The target was a TRAG family protein from Bacillus, possibly a single domain of it.

Target sequence: MESATNLLAGIILYLNQRHGNLYYLDLEKVREFVQQAKEKDPYLLELSELLKKDHPAYQMFSVLALSAKETRQGTISTLLRILDEQQEQYEKLEKQREYLGFQY

Starting nanobody, numbered sequentially along the chain: EVQLVESGGGLVQPGGSLRLSCTTSTSISRFFMVGWYRQAPGKQRELVASILNNGTTFYADSMKGRFTISRDNARNTVFLEMNNLTTEDTAVYYCNAIEILPGLRVRFYWGQGTQVTVSS

Here is the predicted structure of the unmutated complex.
Amino acid sequence: MESATNLLAGIILYLNQRHGNLYYLDLEKVREFVQQAKEKDPYLLELSELLKKDHPAYQMFSVLALSAKETRQGTISTLLRILDEQQEQYEKLEKQREYLGFQY
Amino acid sequence: EVQLVESGGGLVQPGGSLRLSCTTSTSISRFFMVGWYRQAPGKQRELVASILNNGTTFYADSMKGRFTISRDNARNTVFLEMNNLTTEDTAVYYCNAIEILPGLRVRFYWGQGTQVTVSS
Repeated sequence: MESATNLLAGIILYLNQRHGNLYYLDLEKVREFVQQAKEKDPYLLELSELLKKDHPAYQMFSVLALSAKETRQGTISTLLRILDEQQEQYEKLEKQREYLGFQY
Repeated sequence: EVQLVESGGGLVQPGGSLRLSCTTSTSISRFFMVGWYRQAPGKQRELVASILNNGTTFYADSMKGRFTISRDNARNTVFLEMNNLTTEDTAVYYCNAIEILPGLRVRFYWGQGTQVTVSS
């Protein structure tokens, strides 16, 4: 759980730096990132090599990429589950708002 | 609406220390992470330090050992303790807060900035 949370933080920091001090980010891009990392074992290592060493995401991507495959895949799968739970909670809240009449 | 207000900047001599504060208008616990960025004249805004809601901290390598990020949830405030300052640390320092919204959306909030000037 903590490793997945830290990976998510690293992805967000990476995307913010890459796209120039964002005000908004659609997590669909995060999900696509995580799905590619699940499907392509060297993906995180390749991205870490594109980062400056001073960037905090470099350390997270590099450490995870060099870990045992089972550990890396478990962290990635946990993050995908977290993202799915966020989407499920959103759908429940929208359904509750419609039921209670709250429109904001 | 979320407002971030920085304070604690100023003029300091090399080797000196400053403590920056960023107070949020809402509960700080709603944010996935909060942090500090800085921008020197003619340079891009760069990450200084971040702290996640689980307490994990991240520092740019150049700040490691000299800067400490912390937060006080009861006061809705995040701090940046800066020690052994040099002229290279002269910049506007911005507070940043990041919120994960339902529906797989991420919202970024930025303060107005506080000036730190290191000069003899």

All structures and changes in binding here were computed, not measured.

The first candidate was M33L/V106W. In the nanobody, Met33 of CDR1 lay against target Ala9, Ile12 and Leu13, and Val106 of CDR3 against target Ile12, Leu25 and Leu27. The predicted verdict was a loss. Leucine kept methionine's partners, and tryptophan reached further, to target Leu8 and Val30. However, binder Phe108 lost target Ile12, so the large ring may have disturbed its neighbors. The starting design remained the parent, to be replaced only by a candidate predicted to bind better.

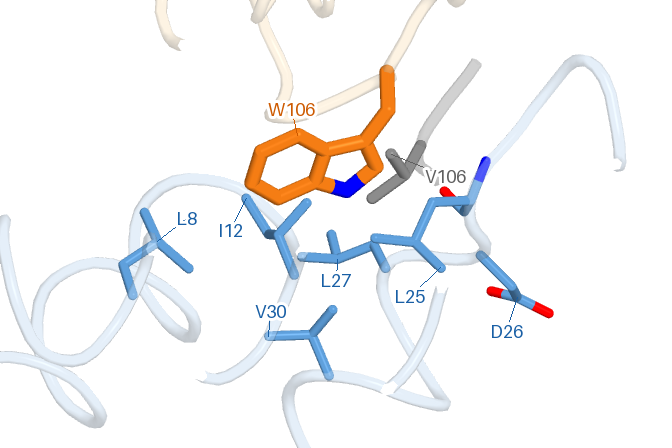
V106W near target Leu8, Ile12, Leu25, Leu27 and Val30, with the old side chain gray, the new one orange and target residues blue. In every panel, a dashed line is a polar contact in that particular model; the text goes by what most predictions agree on, which may be fewer bonds.

P102S/F108Y changed two CDR3 residues. Pro102 touched target Tyr90, while Phe108 sat among target Ile12, Asn16 and Leu22 through Leu25, its backbone hydrogen-bonded to Tyr23. Predicted binding went down. Tyrosine preserved those contacts, but serine found no steady partner. Losing proline's packing and rigidity could have been the cost, as could crowding by the added hydroxyl.

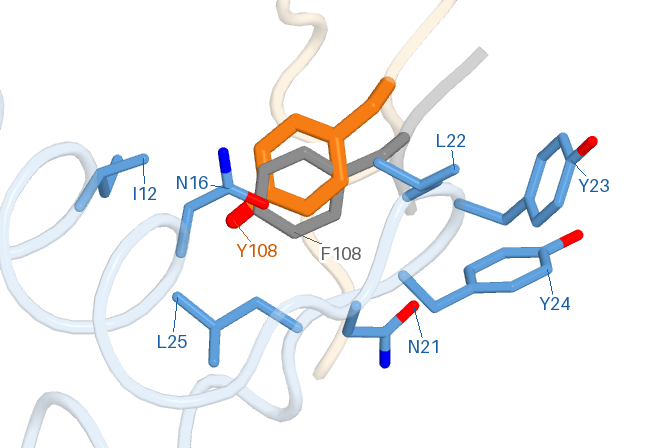
F108Y with target Ile12, Asn16 and Asn21 through Leu25.

In G103L/L104Y, also in CDR3, Gly103 had only grazed the target, whereas Leu104 rested on target Leu27, Leu83 and Gln87 and made a backbone hydrogen bond to Leu27. The pair was computed to be unfavorable. Binder Leu103 reached target Gln89 and Tyr90, and the tyrosine reached Leu8 and Ile82, but the bond to Leu27 disappeared. The extra bulk probably pulled the loop out of register.

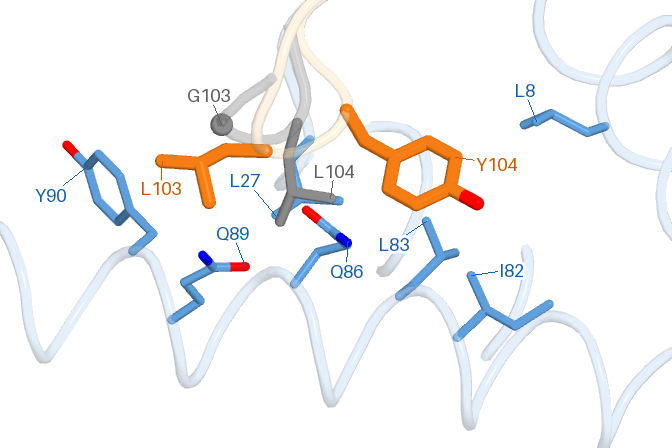
G103L/L104Y near target Leu27, Leu83, Gln86 and Tyr90, with the old binder laid onto the new pose.

F58Y/L104I/F108V altered Phe58 of CDR2, which covered target Ala9, Pro56 and Met60, along with Leu104 on target Leu27 and Phe108 beside target Tyr23. The verdict was a large predicted loss. No reliable binding pose emerged, so contacts could not explain it, though putting β-branched residues at two well-packed CDR3 positions was a plausible strain.

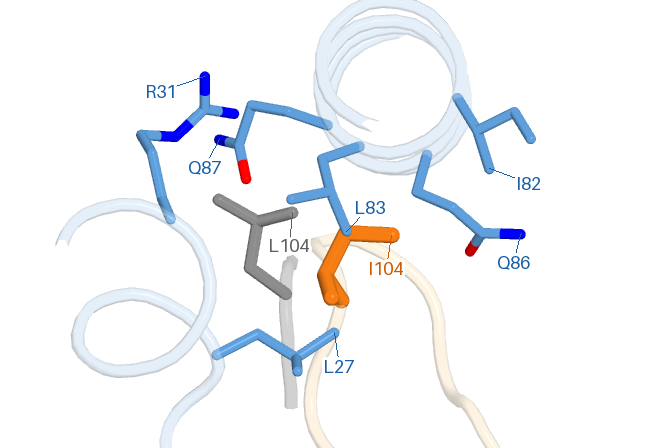
L104I laid onto the earlier design's pose, near target Leu27, Leu83 and Gln87.

F58A/I98L/G103S involved the same Phe58 on target Ala9, Pro56 and Met60, plus Ile98 on target Ile12 and the barely engaged Gly103. Modelled binding fell. Leucine still touched Ile12, but the nanobody shifted, and binder Ala58 merely brushed target Gln17. A methyl group was probably too small to cover the nonpolar patch.

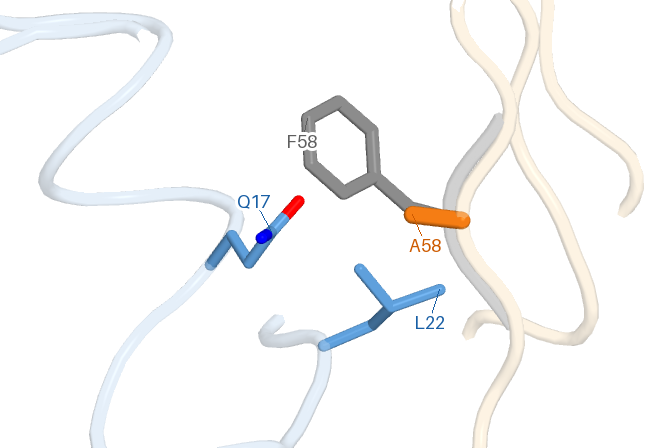
F58A near target Gln17 and Leu22, with the old binder laid onto the new pose.

S29L/V106L/F108G combined Ser29, a CDR1 residue with no steady target contact, with Val106 and Phe108, which both leaned on target Ile12 and Leu25. The predicted effect was unfavorable. Binder Leu29 remained unengaged and Leu106 matched valine's contacts. Glycine gave up nearly all of the ring's packing, and binder Trp110 lost its hydrogen bond to target Leu22, making the missing ring the likeliest cause.

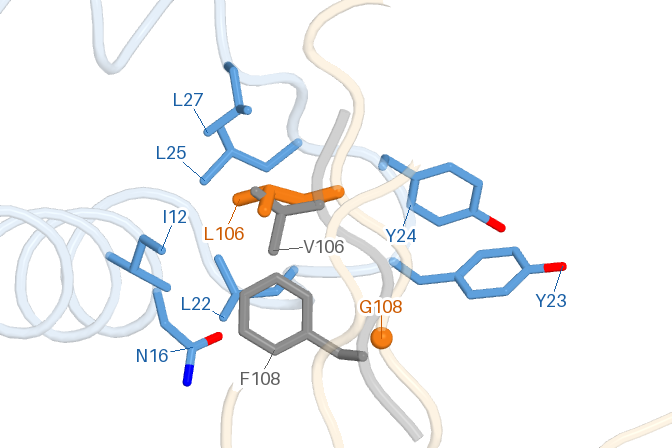
V106L/F108G with target Ile12, Asn16, Leu22 through Leu25, and Leu27.

M33R/F58M replaced Met33, on target Ala9, Ile12 and Leu13, and Phe58, on target Ala9, Pro56 and Met60. The computed verdict was a heavy loss. Without a dependable pose there were no contacts to read, but arginine would have brought a charge onto a hydrophobic helix face with no obvious partner for it.

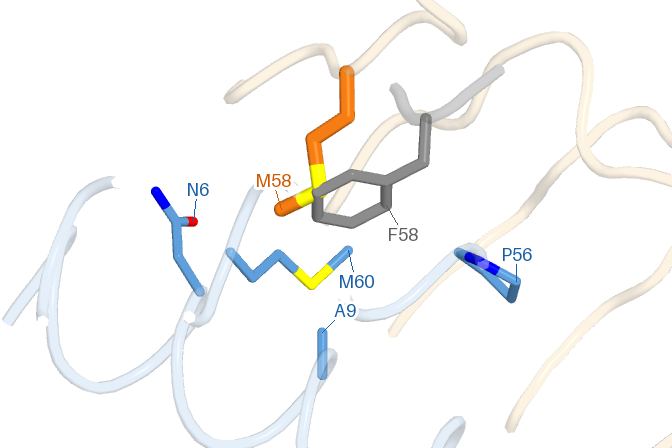
F58M with target Asn6, Ala9, Pro56 and Met60.

L104F/F108L swapped the side chains of Leu104, backbone-bonded to target Leu27, and Phe108, spread between target Ile12 and the Tyr23 region. Predicted binding dropped. Binder Phe104 reached target Leu8 and Val30 but lost the backbone bond, as tyrosine had. Binder Leu108 retained only target Asn16 and Tyr23. Each shape apparently suited its original site better.

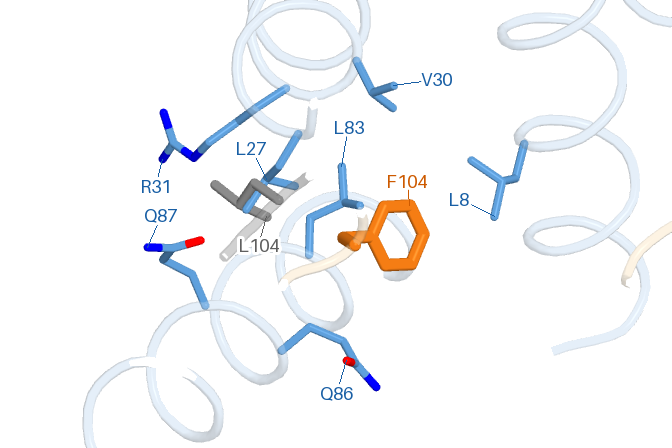
L104F with target Leu8, Leu27, Val30, Leu83 and Gln86.

L52F/L104I changed Leu52 of CDR2, which touched target Ala9, and Leu104, which touched target Leu27, Leu83 and Gln87. It was predicted to be strongly unfavorable. No trustworthy pose was found, leaving the cause open. Both candidates carrying Ile104 had now ended this way, although neither tested it alone.

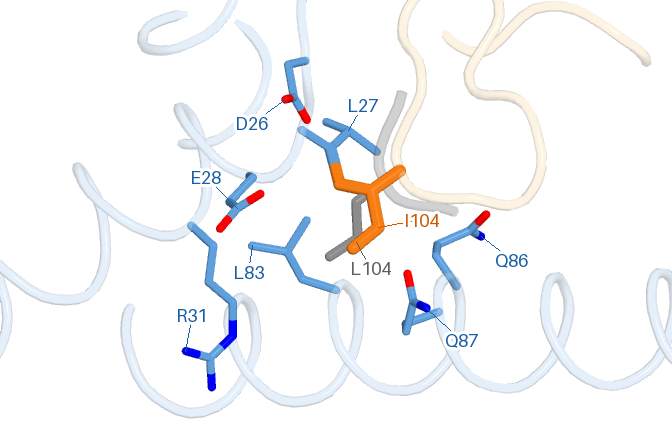
L104I with target Leu27, Arg31, Leu83 and Gln87.

R105A/F108Y took on Arg105, which lay against target Tyr24, and Phe108, whose partners included target Ile12 and Leu25. The verdict was a predicted loss. Alanine still touched Tyr24, but binder Tyr108 slipped off Ile12 and Leu25. Tyrosine had kept both earlier, so this slip was not inevitable, and shortening the arginine may also have mattered.

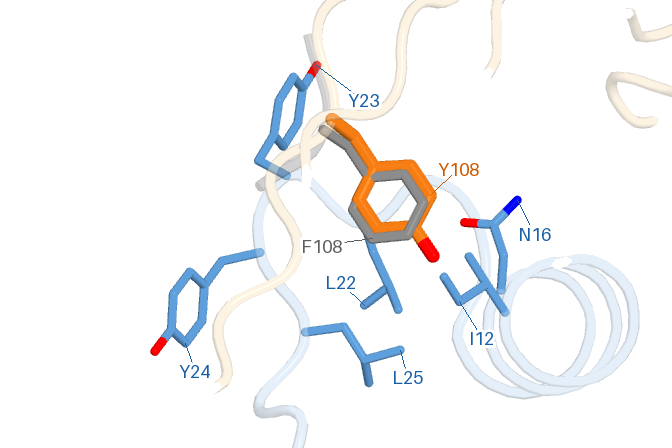
F108Y with target Ile12, Asn16 and Leu22 through Leu25.

L52N/L104G/F108S replaced the hydrophobic side chains facing target Ala9, Leu27 and Ile12, respectively. Computed binding went down sharply. Asparagine hydrogen-bonded to target Asn6, and glycine kept the backbone bond to Leu27, but serine touched only target Leu22. Hydrogen bonds apparently could not make up for so much lost nonpolar packing.

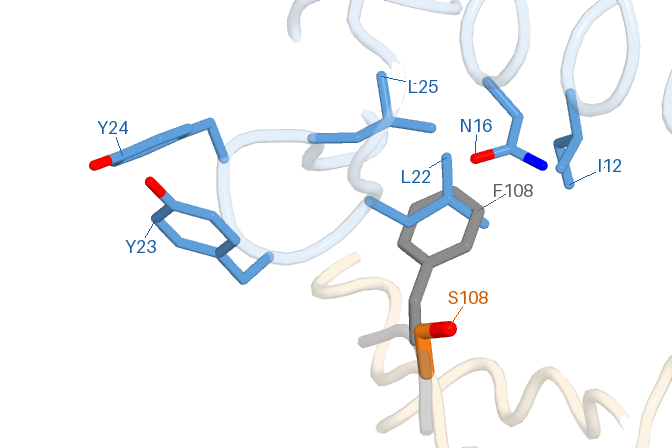
F108S with target Ile12, Asn16 and Leu22 through Leu25.

F58M/I100W paired Phe58, on target Ala9, Pro56 and Met60, with Ile100, a CDR3 residue that only skimmed target Leu8, Ile12, Leu27 and Gln86. The prediction was favorable, and this candidate became the parent. Methionine held only target Met60, while tryptophan settled against target Leu8, Ile82, Leu83 and Gln86. The indole probably filled space that isoleucine had left open. Since Met58 was acceptable here, arginine looked the likelier problem in M33R/F58M.

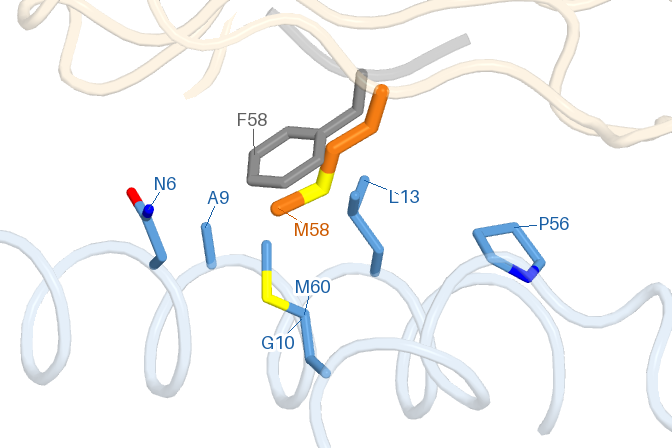
F58M with target Ala9, Leu13, Pro56 and Met60.

L52Y/R105S changed Leu52, on target Ala9, and Arg105, on target Tyr24. The predicted verdict was a large loss. Both new residues kept those partners, yet binder Phe32 came away from target Thr5, Leu8 and Ala9. A ring at position 52 may have wedged CDR1 off the helix, which would also fit the earlier result with phenylalanine.

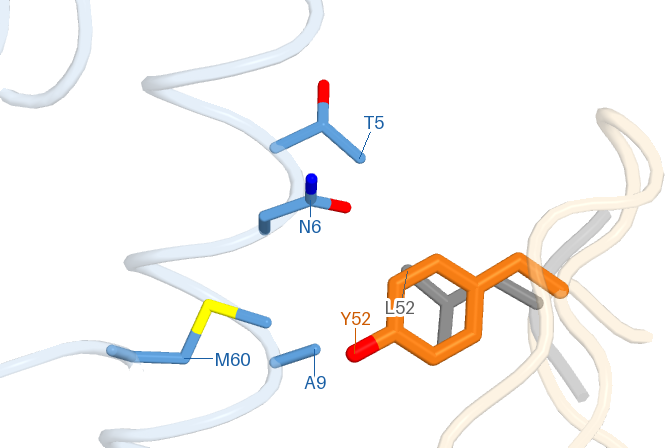
L52Y with target Thr5, Asn6, Ala9 and Met60.

L101I/V106W involved Leu101, in slight contact with target Tyr24 and Gln86, and Val106, now on target Leu25 and Leu27 but no longer Ile12. Predicted binding went up, and both substitutions entered the parent. Isoleucine made no steady contact. Tryptophan kept the backbone bond to Leu25 and added target Leu8, Ile12 and Val30, likely filling a hydrophobic hollow. V106W had been part of a loss in the first candidate, so its value may have depended on its surroundings, which now included binder Trp100.

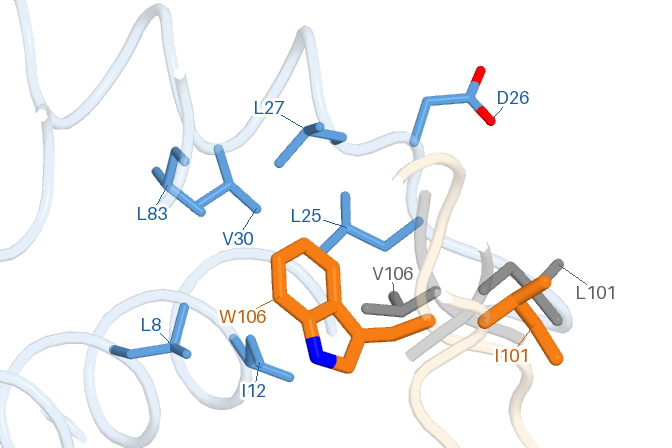
L101I/V106W with target Leu8, Ile12, Leu25, Leu27 and Val30.

M33V/W100Q altered Met33, on target Ala9, Ile12 and Leu13, and Trp100, which in this parent rested on target Leu27 and Gln86. The modelled effect was unfavorable. Valine barely reached Ala9 and Leu13, and glutamine only grazed target Leu8. Both sites lost packing, and the polar amide was probably a poor stand-in for the broad indole.

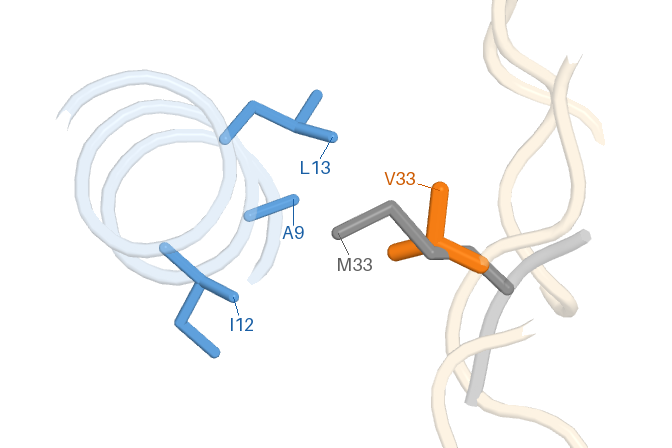
M33V with target Ala9, Ile12 and Leu13.

M33L/L52I/G103A changed Met33 on that same helix face, Leu52 on target Ala9, and Gly103, whose backbone now hydrogen-bonded to target Gln86. The verdict was a predicted gain, making this the new parent. Leucine kept methionine's contacts, isoleucine added target Asn6, and alanine gave up the Gln86 bond and just brushed Tyr90. Binder Asn54 also bonded to target Asn6, and binder Leu47 to target Gln17. A closer fit along the helix seemed likely, but no single substitution could be credited.

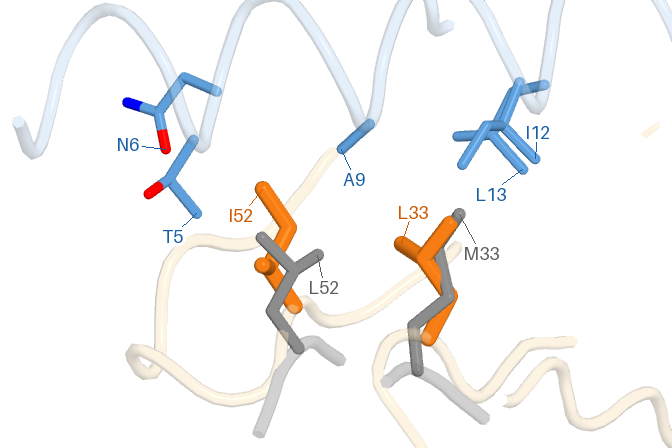
M33L/L52I with target Asn6, Ala9, Ile12 and Leu13.

M58F/W100I/W106V restored three starting residues. Met58 had been touching target Leu13 and Met60, Trp100 target Leu27 and Gln86, and Trp106 the hollow around target Leu8, Ile12 and Val30. Predicted binding fell steeply. Phenylalanine lay on target Ala9 and Leu13, isoleucine hardly touched anything, and valine lost Leu8, Leu27 and Val30. The smaller CDR3 side chains presumably left the site underfilled.

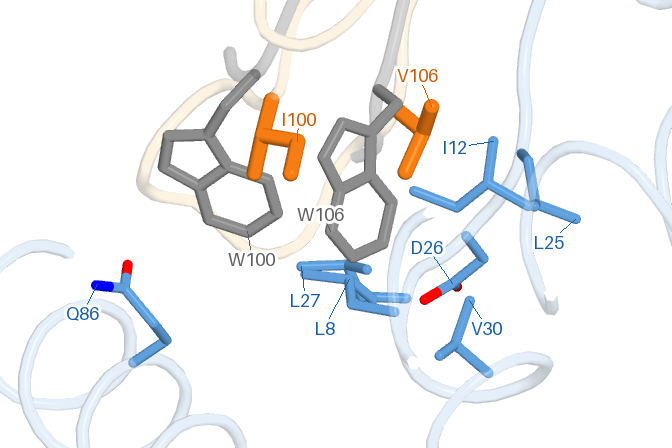
W100I/W106V with target Leu8, Ile12, Leu27, Val30 and Gln86.

L33V/Y59F changed Leu33, on target Ala9, Ile12 and Leu13, and Tyr59 of CDR2, which grazed target Pro56. There was essentially no predicted effect, so the parent stayed. Valine kept only Leu13, and phenylalanine remained marginal. Position 33 evidently tolerated a smaller hydrophobic residue here, hinting that the loss with M33V/W100Q came mainly from removing tryptophan.

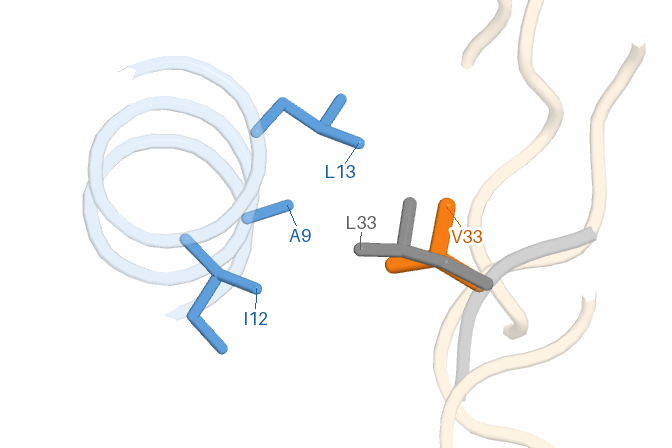
L33V with target Ala9, Ile12 and Leu13.

L33M/W100I/W106V reverted Leu33, on target Ala9, Ile12 and Leu13, together with Trp100 and Trp106, which shared target Leu27. The computed verdict was a large loss. Methionine matched leucine's contacts, but isoleucine again barely engaged, and valine lost target Leu8 and Val30. Two steep drops sharing W100I/W106V pointed to the tryptophans as a pair, without separating their contributions.

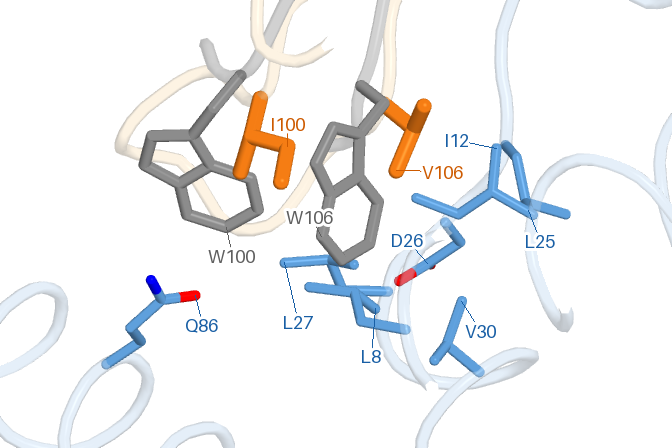
W100I/W106V with target Leu8, Ile12, Leu25, Leu27, Val30 and Gln86.

The best design overall carried M33L/L52I/F58M/I100W/L101I/G103A/V106W. It had a confidently modelled interface and was predicted to bind far better than the starting nanobody.

Final sequence: EVQLVESGGGLVQPGGSLRLSCTTSTSISRFFLVGWYRQAPGKQRELVASIINNGTTMYADSMKGRFTISRDNARNTVFLEMNNLTTEDTAVYYCNAIEWIPALRWRFYWGQGTQVTVSS

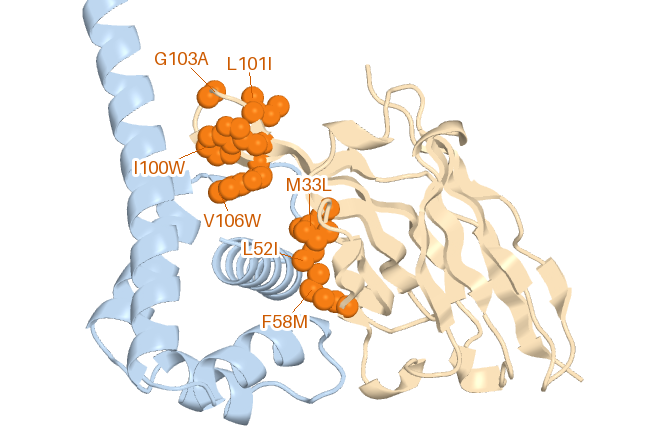
The whole final complex, with the target pale blue, the binder pale orange and side chains that differ from the start as orange spheres.

For this target, the predictions favored a CDR3 that combined backbone pairing with large hydrophobic side chains. Binder Leu104, Trp106 and Phe108 hydrogen-bonded to the backbone of target Leu27, Leu25 and Tyr23, respectively. Tryptophans at 100 and 106 together covered the surface around target Leu8, Ile12, Leu27, Val30 and Gln86. Leu104 and Phe108 were best left alone, as every candidate that changed either was predicted to bind worse, though always alongside other substitutions.

Along the target helix bearing Ala9, Ile12 and Leu13, the predictions favored binder Phe32 with aliphatic residues at 33 and 52, while methionine at 58 served against target Met60. Polar contacts edged this core, including binder Arg105 with target Asp26 and binder Tyr37 with target Asn16. The choices to avoid, judging from the combinations modelled, were a charge at 33, a ring at 52, alanine at 58, an aromatic, isoleucine or glycine at 104, and smaller side chains at 100 and 106 together or at 108.